The target is the tau subunit of bacterial DNA polymerase III, part of the clamp-loader machinery of the replisome; the sequence modelled here may be only one domain of it.

Target sequence: MQKLLYNRRAGAVLSGLAAGGRFPHALLLEGPAGCGKKTAAALIAQERLCTGAPRPCGVCSGCIKVEKGVHPDVRFYTVPEGKKEFPVELARDIRQDAYIAPNEGACKVYIVDQAHTMNASAQNALLKIIEEPPAGVYFILLCENRAQMLPTILSRVVSVELETPSPDECAAALASLEPDVPEEQRRAAAAGAAGNIGQARALLKTAKPSKAAADARLLREALVFGDRYTALRILAAYDKDRAALGQTLALLREGFAQVALGRETDARFSNRVSPGQAVAAAQIVQTARLRAERNTGVPLLCACMVEQIKSTLG

The binder is a 64-residue minibinder made of three helices.

Starting binder sequence: QNESERKEYYKILKYLRDKLAKQKKLDEDEKEELREFIKALKKSDDSDDRFFRQILKMFEELLQ

The site on the target is mostly helical. One side is formed by R228, Y229 and L232, with D227 in the loop just before them. The other side carries R291, then a loop running through R294, N295, T296 and G297, and then a helix with P299, L300, L301, A303, C304, E307, Q308 and S311. The surface is therefore mixed: a greasy strip centred on L300, two prominent arginines (R228 and R291), and acids at D227 and E307.

The starting binder laid its first two helices across this surface. On helix 1, E8 and I12 packed against the target's Y229, Y9 packed on R228 and L232 and hydrogen-bonded to E307, and L16 and L20 covered L300. On helix 2, E32 and E33 formed salt bridges with R291, while L34 and F37 sat on L300. In the loop after helix 2, S44 hydrogen-bonded to E307. One awkward spot was the binder's E5, an acid close to the target's acidic D227.

Everything below is computed, not measured: a structure prediction model supplied the poses, and its confidence in each variant's interface is what stands behind every statement about better or worse binding.

## Step 1: E8->M

Once the E8->M variant was adopted, the binder was predicted to bind the target more tightly. Residue 8 is on helix 1, facing the target's Y229. The glutamate already packed against that ring, and the methionine did the same, so the partner did not change, only the character of the side chain. A likely reason for the gain is that an uncharged, flexible, greasy side chain suits an aromatic ring better than a carboxylate does. Further along, S44 also picked up a hydrogen bond to the target's R228. M8 was carried forward into the baseline.

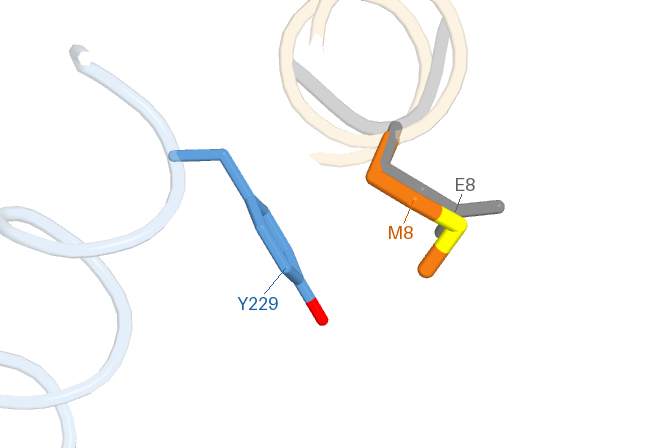
Close-up of E8->M, with the old side chain in gray, the new one in orange and the target's Y229 in blue. Only one of the repeated predictions is pictured each time, with dashes for its possible hydrogen bonds; the text goes by what most predictions agree on, which may be fewer bonds.

## Step 2: L34->D and L41->I

Re: L34->D with L41->I on this binder, the prediction was much looser binding. Both residues are on helix 2. In the baseline, L34 packed on the target's L300 and L41 packed on E307. With both changes in place, the model no longer settled on a reliable way of docking the binder, so there are no new contacts to read. The aspartate is the likelier culprit, since it puts a charge where a leucine had met a leucine, whereas L41->I keeps a greasy side chain of the same size. The two were not tried apart, so that remains an inference. The baseline stayed as it was.

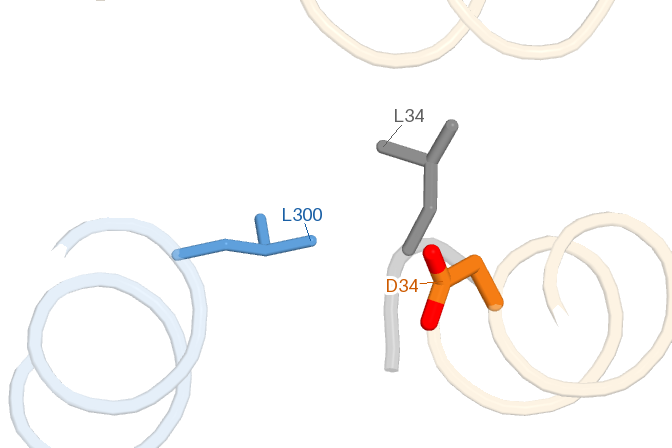
Close-up of L34->D, with the variant laid onto the earlier design's pose and the target's L300 drawn.

## Step 3: K19->Q

A quick pass on K19->Q: it seemed to hurt binding, by a plain margin in the prediction. Residue 19 is on helix 1 and had no steady contact with the target, either as lysine or as glutamine. What disappeared lay elsewhere: S44 lost its hydrogen bonds to the target's R228 and E307, and F52, on helix 3, no longer packed on R228. Those losses fit a weaker interface, but nothing in the contacts shows how a change at position 19 would cause them. The baseline kept K19.

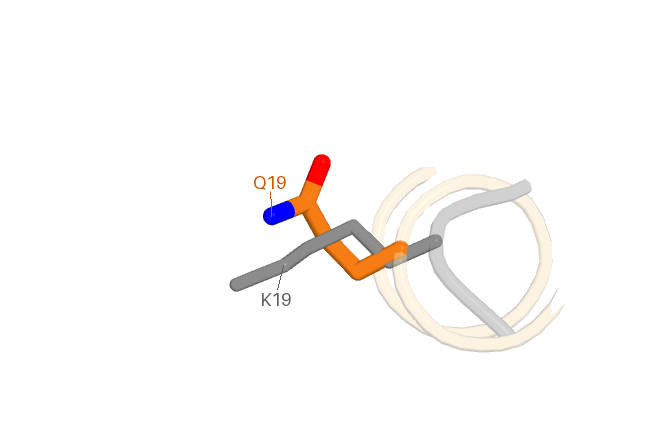
Close-up of K19->Q, where no target residue is close enough to be drawn.

## Step 4: M8->F and Y9->F

Once the M8->F and Y9->F variant was modelled, the binder was predicted to bind the target far more loosely. These neighbours sit on helix 1 at the R228 side of the site. F8 made more contacts than M8 had, reaching the target's R228, Y229, L232, A303 and V306. F9, however, made no steady contact, whereas Y9 had packed on R228 and L232 and hydrogen-bonded to E307. The whole pose shifted, and I12 and L16 lost some of their packing, on Y229 and P299 respectively. Phenylalanine lacks tyrosine's hydroxyl, so it could not have kept the hydrogen bond to E307, which may be part of the cost. With both residues changed at once, the blame cannot be divided. The baseline kept M8 and Y9.

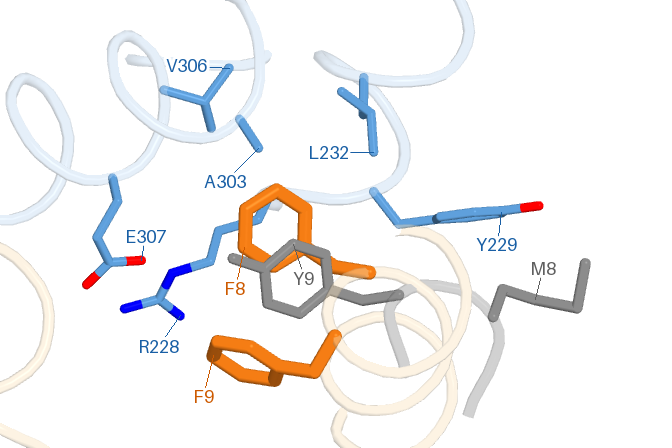
Close-up of M8->F and Y9->F, with the old binder laid onto the new pose and the target's R228, Y229, L232, A303, V306 and E307 drawn.

## Step 5: E33->R and F37->M

Re: E33->R with F37->M on this binder, the prediction was again much looser binding. Both residues are on helix 2, in the middle of the interface. E33 had a salt bridge with the target's R291 and packed along T296, L300, L301 and C304. F37 packed on L300, A303, C304 and E307. The double variant gave no dependable docked pose. One plausible reason is charge: an arginine at 33 would face R291 with like charge where there had been a salt bridge. How much the loss of the F37 ring added cannot be told from this pair. The baseline was unchanged.

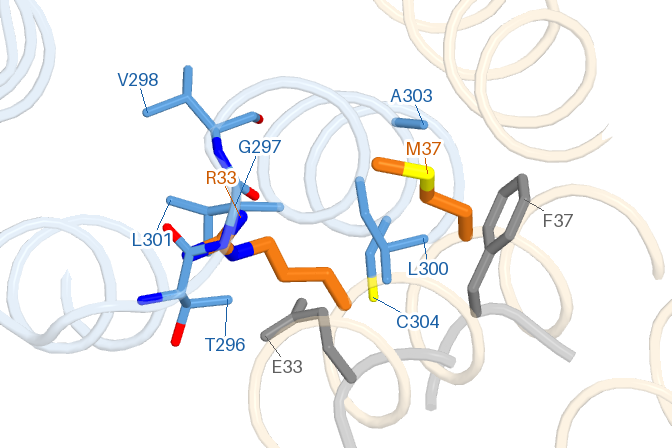
Close-up of E33->R and F37->M, with the variant laid onto the earlier design's pose and the target's T296, G297, V298, L300, L301, A303 and C304 drawn.

## Step 6: E5->I and F52->I

A quick pass on E5->I together with F52->I: the pair seemed to hurt binding badly, as predicted. E5, near the start of helix 1, had packed on the target's D227 despite the like charge. I5 packed on R228 and Y229 instead. F52, on helix 3, had packed on R228, and I52 touched nothing steadily. Y9 also lost its packing on R228 and L232, and I12 its packing on Y229. The isoleucine at 5 may have competed for the surface that helix 1 was already using, but the pair was not separated, so this is only a possibility. The baseline kept E5 and F52.

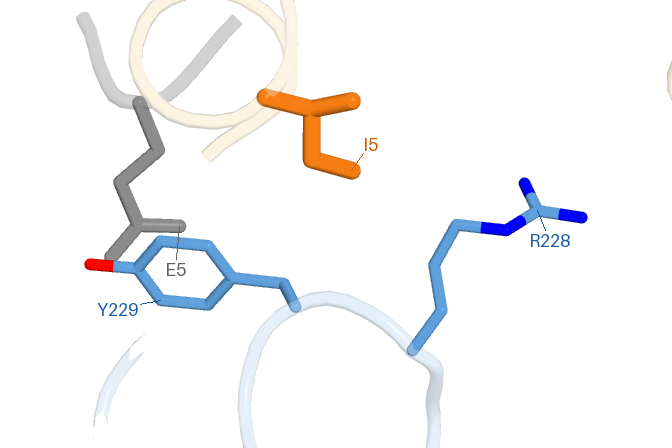
Close-up of E5->I, with the old binder laid onto the new pose and the target's R228 and Y229 drawn.

## Step 7: E33->T

Once the E33->T variant was modelled, the binder was predicted to bind the target about as before. This was residue 33 again, now changed alone. Threonine gave up the salt bridge with the target's R291 but hydrogen-bonded to it, and it still packed on R291, T296, L300 and C304. Contacts shifted on helix 1, where Y9 lost its packing on R228 and L232 while M8 gained L232. A small polar side chain that can still hydrogen-bond to the arginine probably made up for much of the lost charge. With no gain to bank, the baseline kept E33.

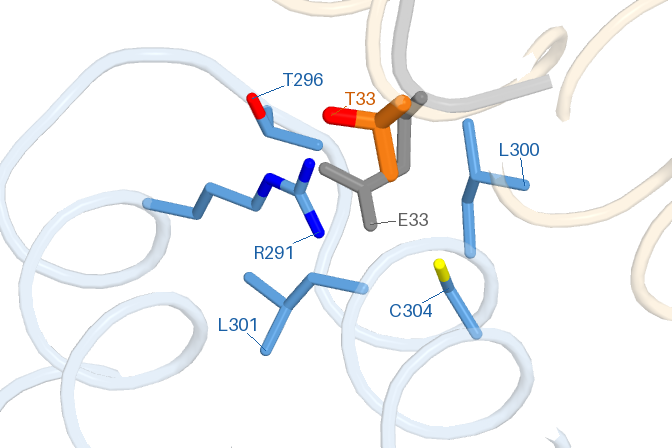
Close-up of E33->T, with the target's R291, T296, L300, L301 and C304 drawn.

## Step 8: E30->D and E36->D

Re: E30->D with E36->D on this binder, the prediction was tighter binding. Both positions are on helix 2, and both changes keep the negative charge while shortening the side chain. E30 had only grazed the target's L300; D30 hydrogen-bonded to the backbone of G297. E36 had made only light contact with R291, C304 and Q308; D36 formed a salt bridge with R291. Nearby, D29 now hydrogen-bonded to the backbone of N295 and packed on T296. On the debit side, S44 lost its hydrogen bond to R228 and F52 its packing there. The shorter acids seem to fit this loop and arginine better, though the pair does not show which one mattered more. D30 and D36 both joined M8 in the baseline.

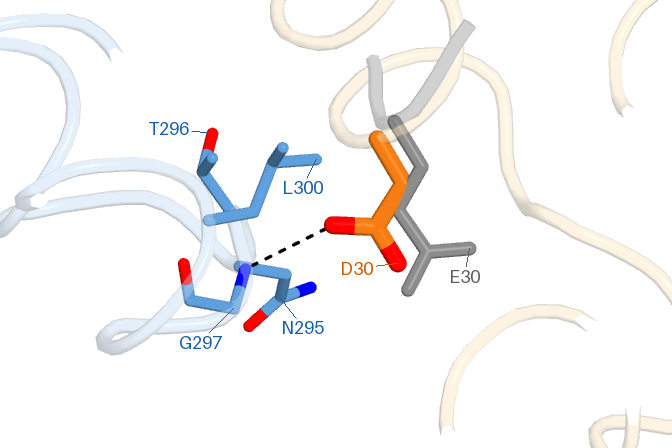
Close-up of E30->D, with the target's N295, T296, G297 and L300 drawn.

## Step 9: Y9->W and L16->W

A quick pass on Y9->W with L16->W: the two seemed to hurt binding severely in the prediction. Both are on helix 1. Y9 had packed on the target's R228 and L232 and hydrogen-bonded to E307, and L16 had packed on P299 and L300. With two tryptophans there, the model found no docking it could commit to. Size is the simplest explanation, since the extra bulk may not fit between helix 1 and the target, but either residue could be responsible. The baseline kept Y9 and L16.

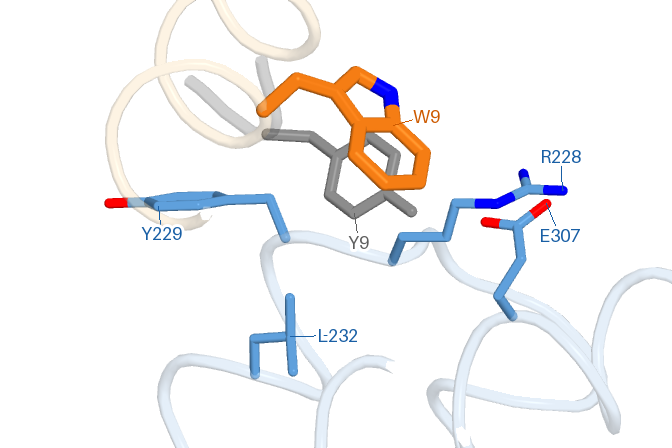
Close-up of Y9->W, with the variant laid onto the earlier design's pose and the target's R228, Y229, L232 and E307 drawn.

## Step 10: D46->Y

Once the D46->Y variant was adopted, the binder was predicted to bind the target more tightly. Residue 46 is in the loop after helix 2. The aspartate had no steady contact with the target, while the tyrosine packed on R228. A flat aromatic ring is a good partner for an arginine side chain, which probably accounts for the gain. It came despite small losses, as F37 no longer packed on E307 nor A40 on Q308, and D45 now lay near the like-charged E307. Y46 was carried forward in the baseline.

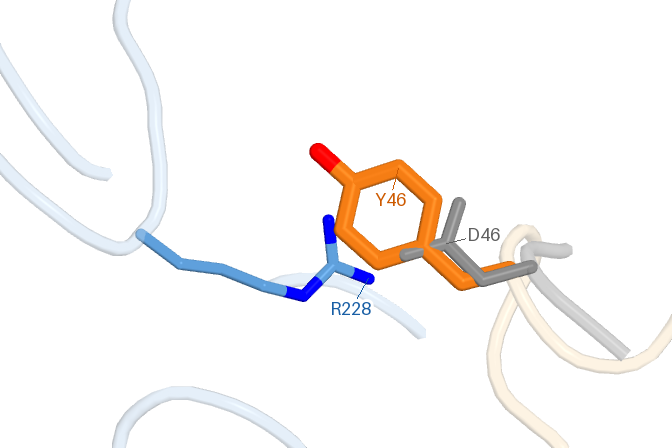
Close-up of D46->Y, with the target's R228 drawn.

## Step 11: E33->T

Re: E33->T on this binder, now tried with D30, D36 and Y46 in place, the prediction was looser binding. T33 hydrogen-bonded to the target's R291 and T296 and kept the packing of E33, but the salt bridge with R291 was gone. Y9 again lost its packing on R228 and L232. Losing the charge opposite an arginine is a reasonable explanation, yet the same change had been neutral in step 7, and the contacts do not show why it cost more here. The baseline kept E33.

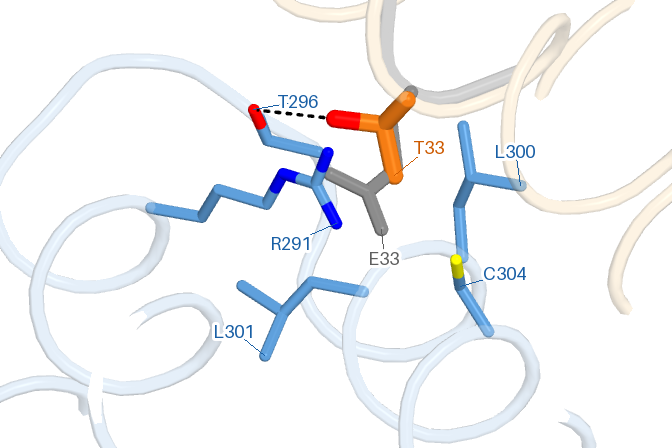
Close-up of E33->T, with the target's R291, T296, L300, L301 and C304 drawn.

## Step 12: E33->R

A quick pass on E33->R alone: it seemed to hurt binding, by a plain margin in the prediction. This time the pose held, so the contacts can be read. The arginine only brushed the target's N295, T296, G297 and L300, and E33's salt bridge and packing were lost. D30 also lost its hydrogen bond to the backbone of G297, and E32 its packing on R291. Like charge near R291 probably kept the new side chain from settling. The baseline kept E33.

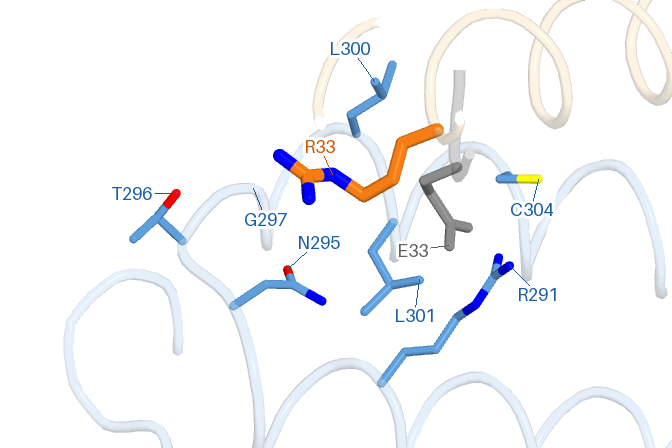
Close-up of E33->R, with the target's R291, N295, T296, G297, L300, L301 and C304 drawn.

## Step 13: E5->D

Once the E5->D variant was modelled, the binder was predicted to bind the target as before. D5 did what E5 had done: it packed on the target's D227, with the two acids still close together. Shortening the side chain left the charge, and so the awkward pairing, in place, which fits the lack of movement. The baseline kept E5.

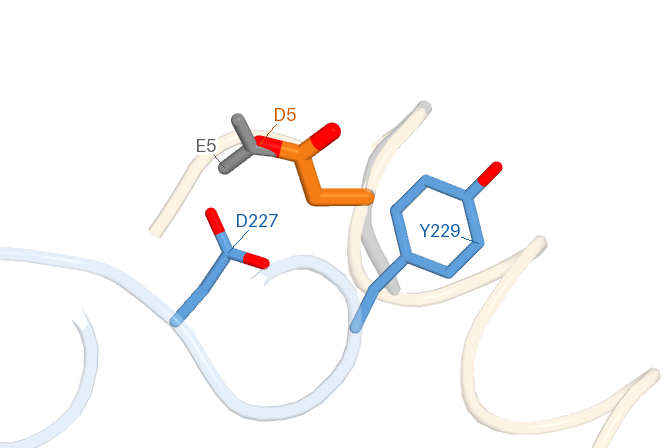
Close-up of E5->D, with the target's D227 and Y229 drawn.

## Step 14: K43->R

Re: K43->R on this binder, the prediction was binding just like the baseline's. Residue 43, near the end of helix 2, lightly touched the target's S311 as lysine and did the same as arginine. The positive charge was kept and the contact was marginal both times, so little change is unsurprising. D29 gained packing on R294, with no visible benefit. The baseline kept K43.

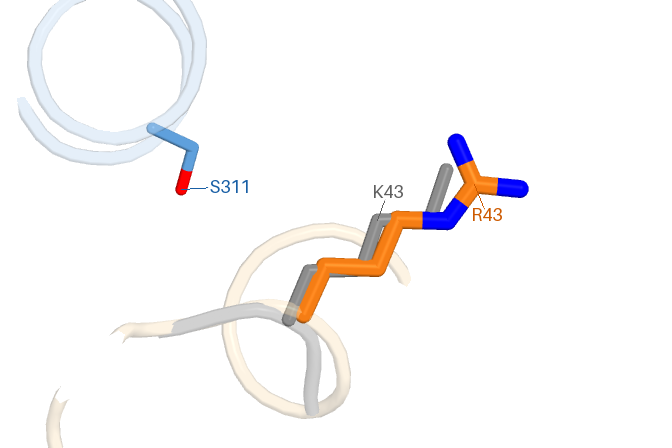
Close-up of K43->R, with the target's S311 drawn.

## The final design

The best design overall was the baseline left by step 10, which carries E8->M, E30->D, E36->D and D46->Y. It was predicted to bind far better than the starting binder, with a confidently modelled interface.

Final binder sequence: QNESERKMYYKILKYLRDKLAKQKKLDEDDKEELRDFIKALKKSDYSDDRFFRQILKMFEELLQ

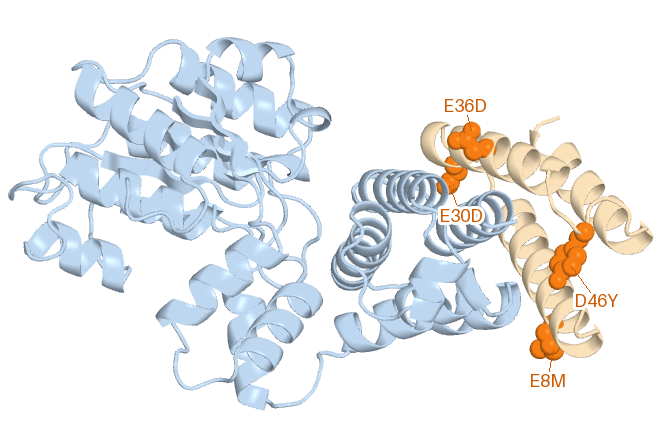
The whole final complex, with the target in pale blue, the binder in pale orange and the side chains that differ from the start as orange spheres.

## What this target wants from a binder

The predictions favor a greasy core with acids on one flank and aromatic rings on the other. The core is the target's L300 and its neighbours, covered by L16, L20, L34 and F37. Leucines and a phenylalanine served there, and variants that put a charge at 34, a tryptophan at 16 or a methionine at 37 all fared much worse, though each came with a second change.

Around R291 and the loop beside it, the predictions favor acids. Aspartates at 30 and 36 helped as a pair, reaching the backbone of G297 and R291. At 33, glutamate was never beaten: threonine ranged from neutral to worse, and arginine was worse even alone. Positive charge facing R291 is best avoided.

Around R228 and Y229, the predictions favor methionine at 8 over glutamate, and tyrosine at 46, where it can pack on R228. Y9 looks worth keeping, since it both packs and hydrogen-bonds to E307, and both variants that replaced it did much worse, again in company with other changes. At position 5, glutamate and aspartate were interchangeable. Neither relieves the clash of charge with D227, and the one greasy replacement, tried alongside F52->I, did not help.

Finally, a residue that does not touch the target is not automatically free to change: K19->Q was predicted to weaken binding for reasons the contacts leave open.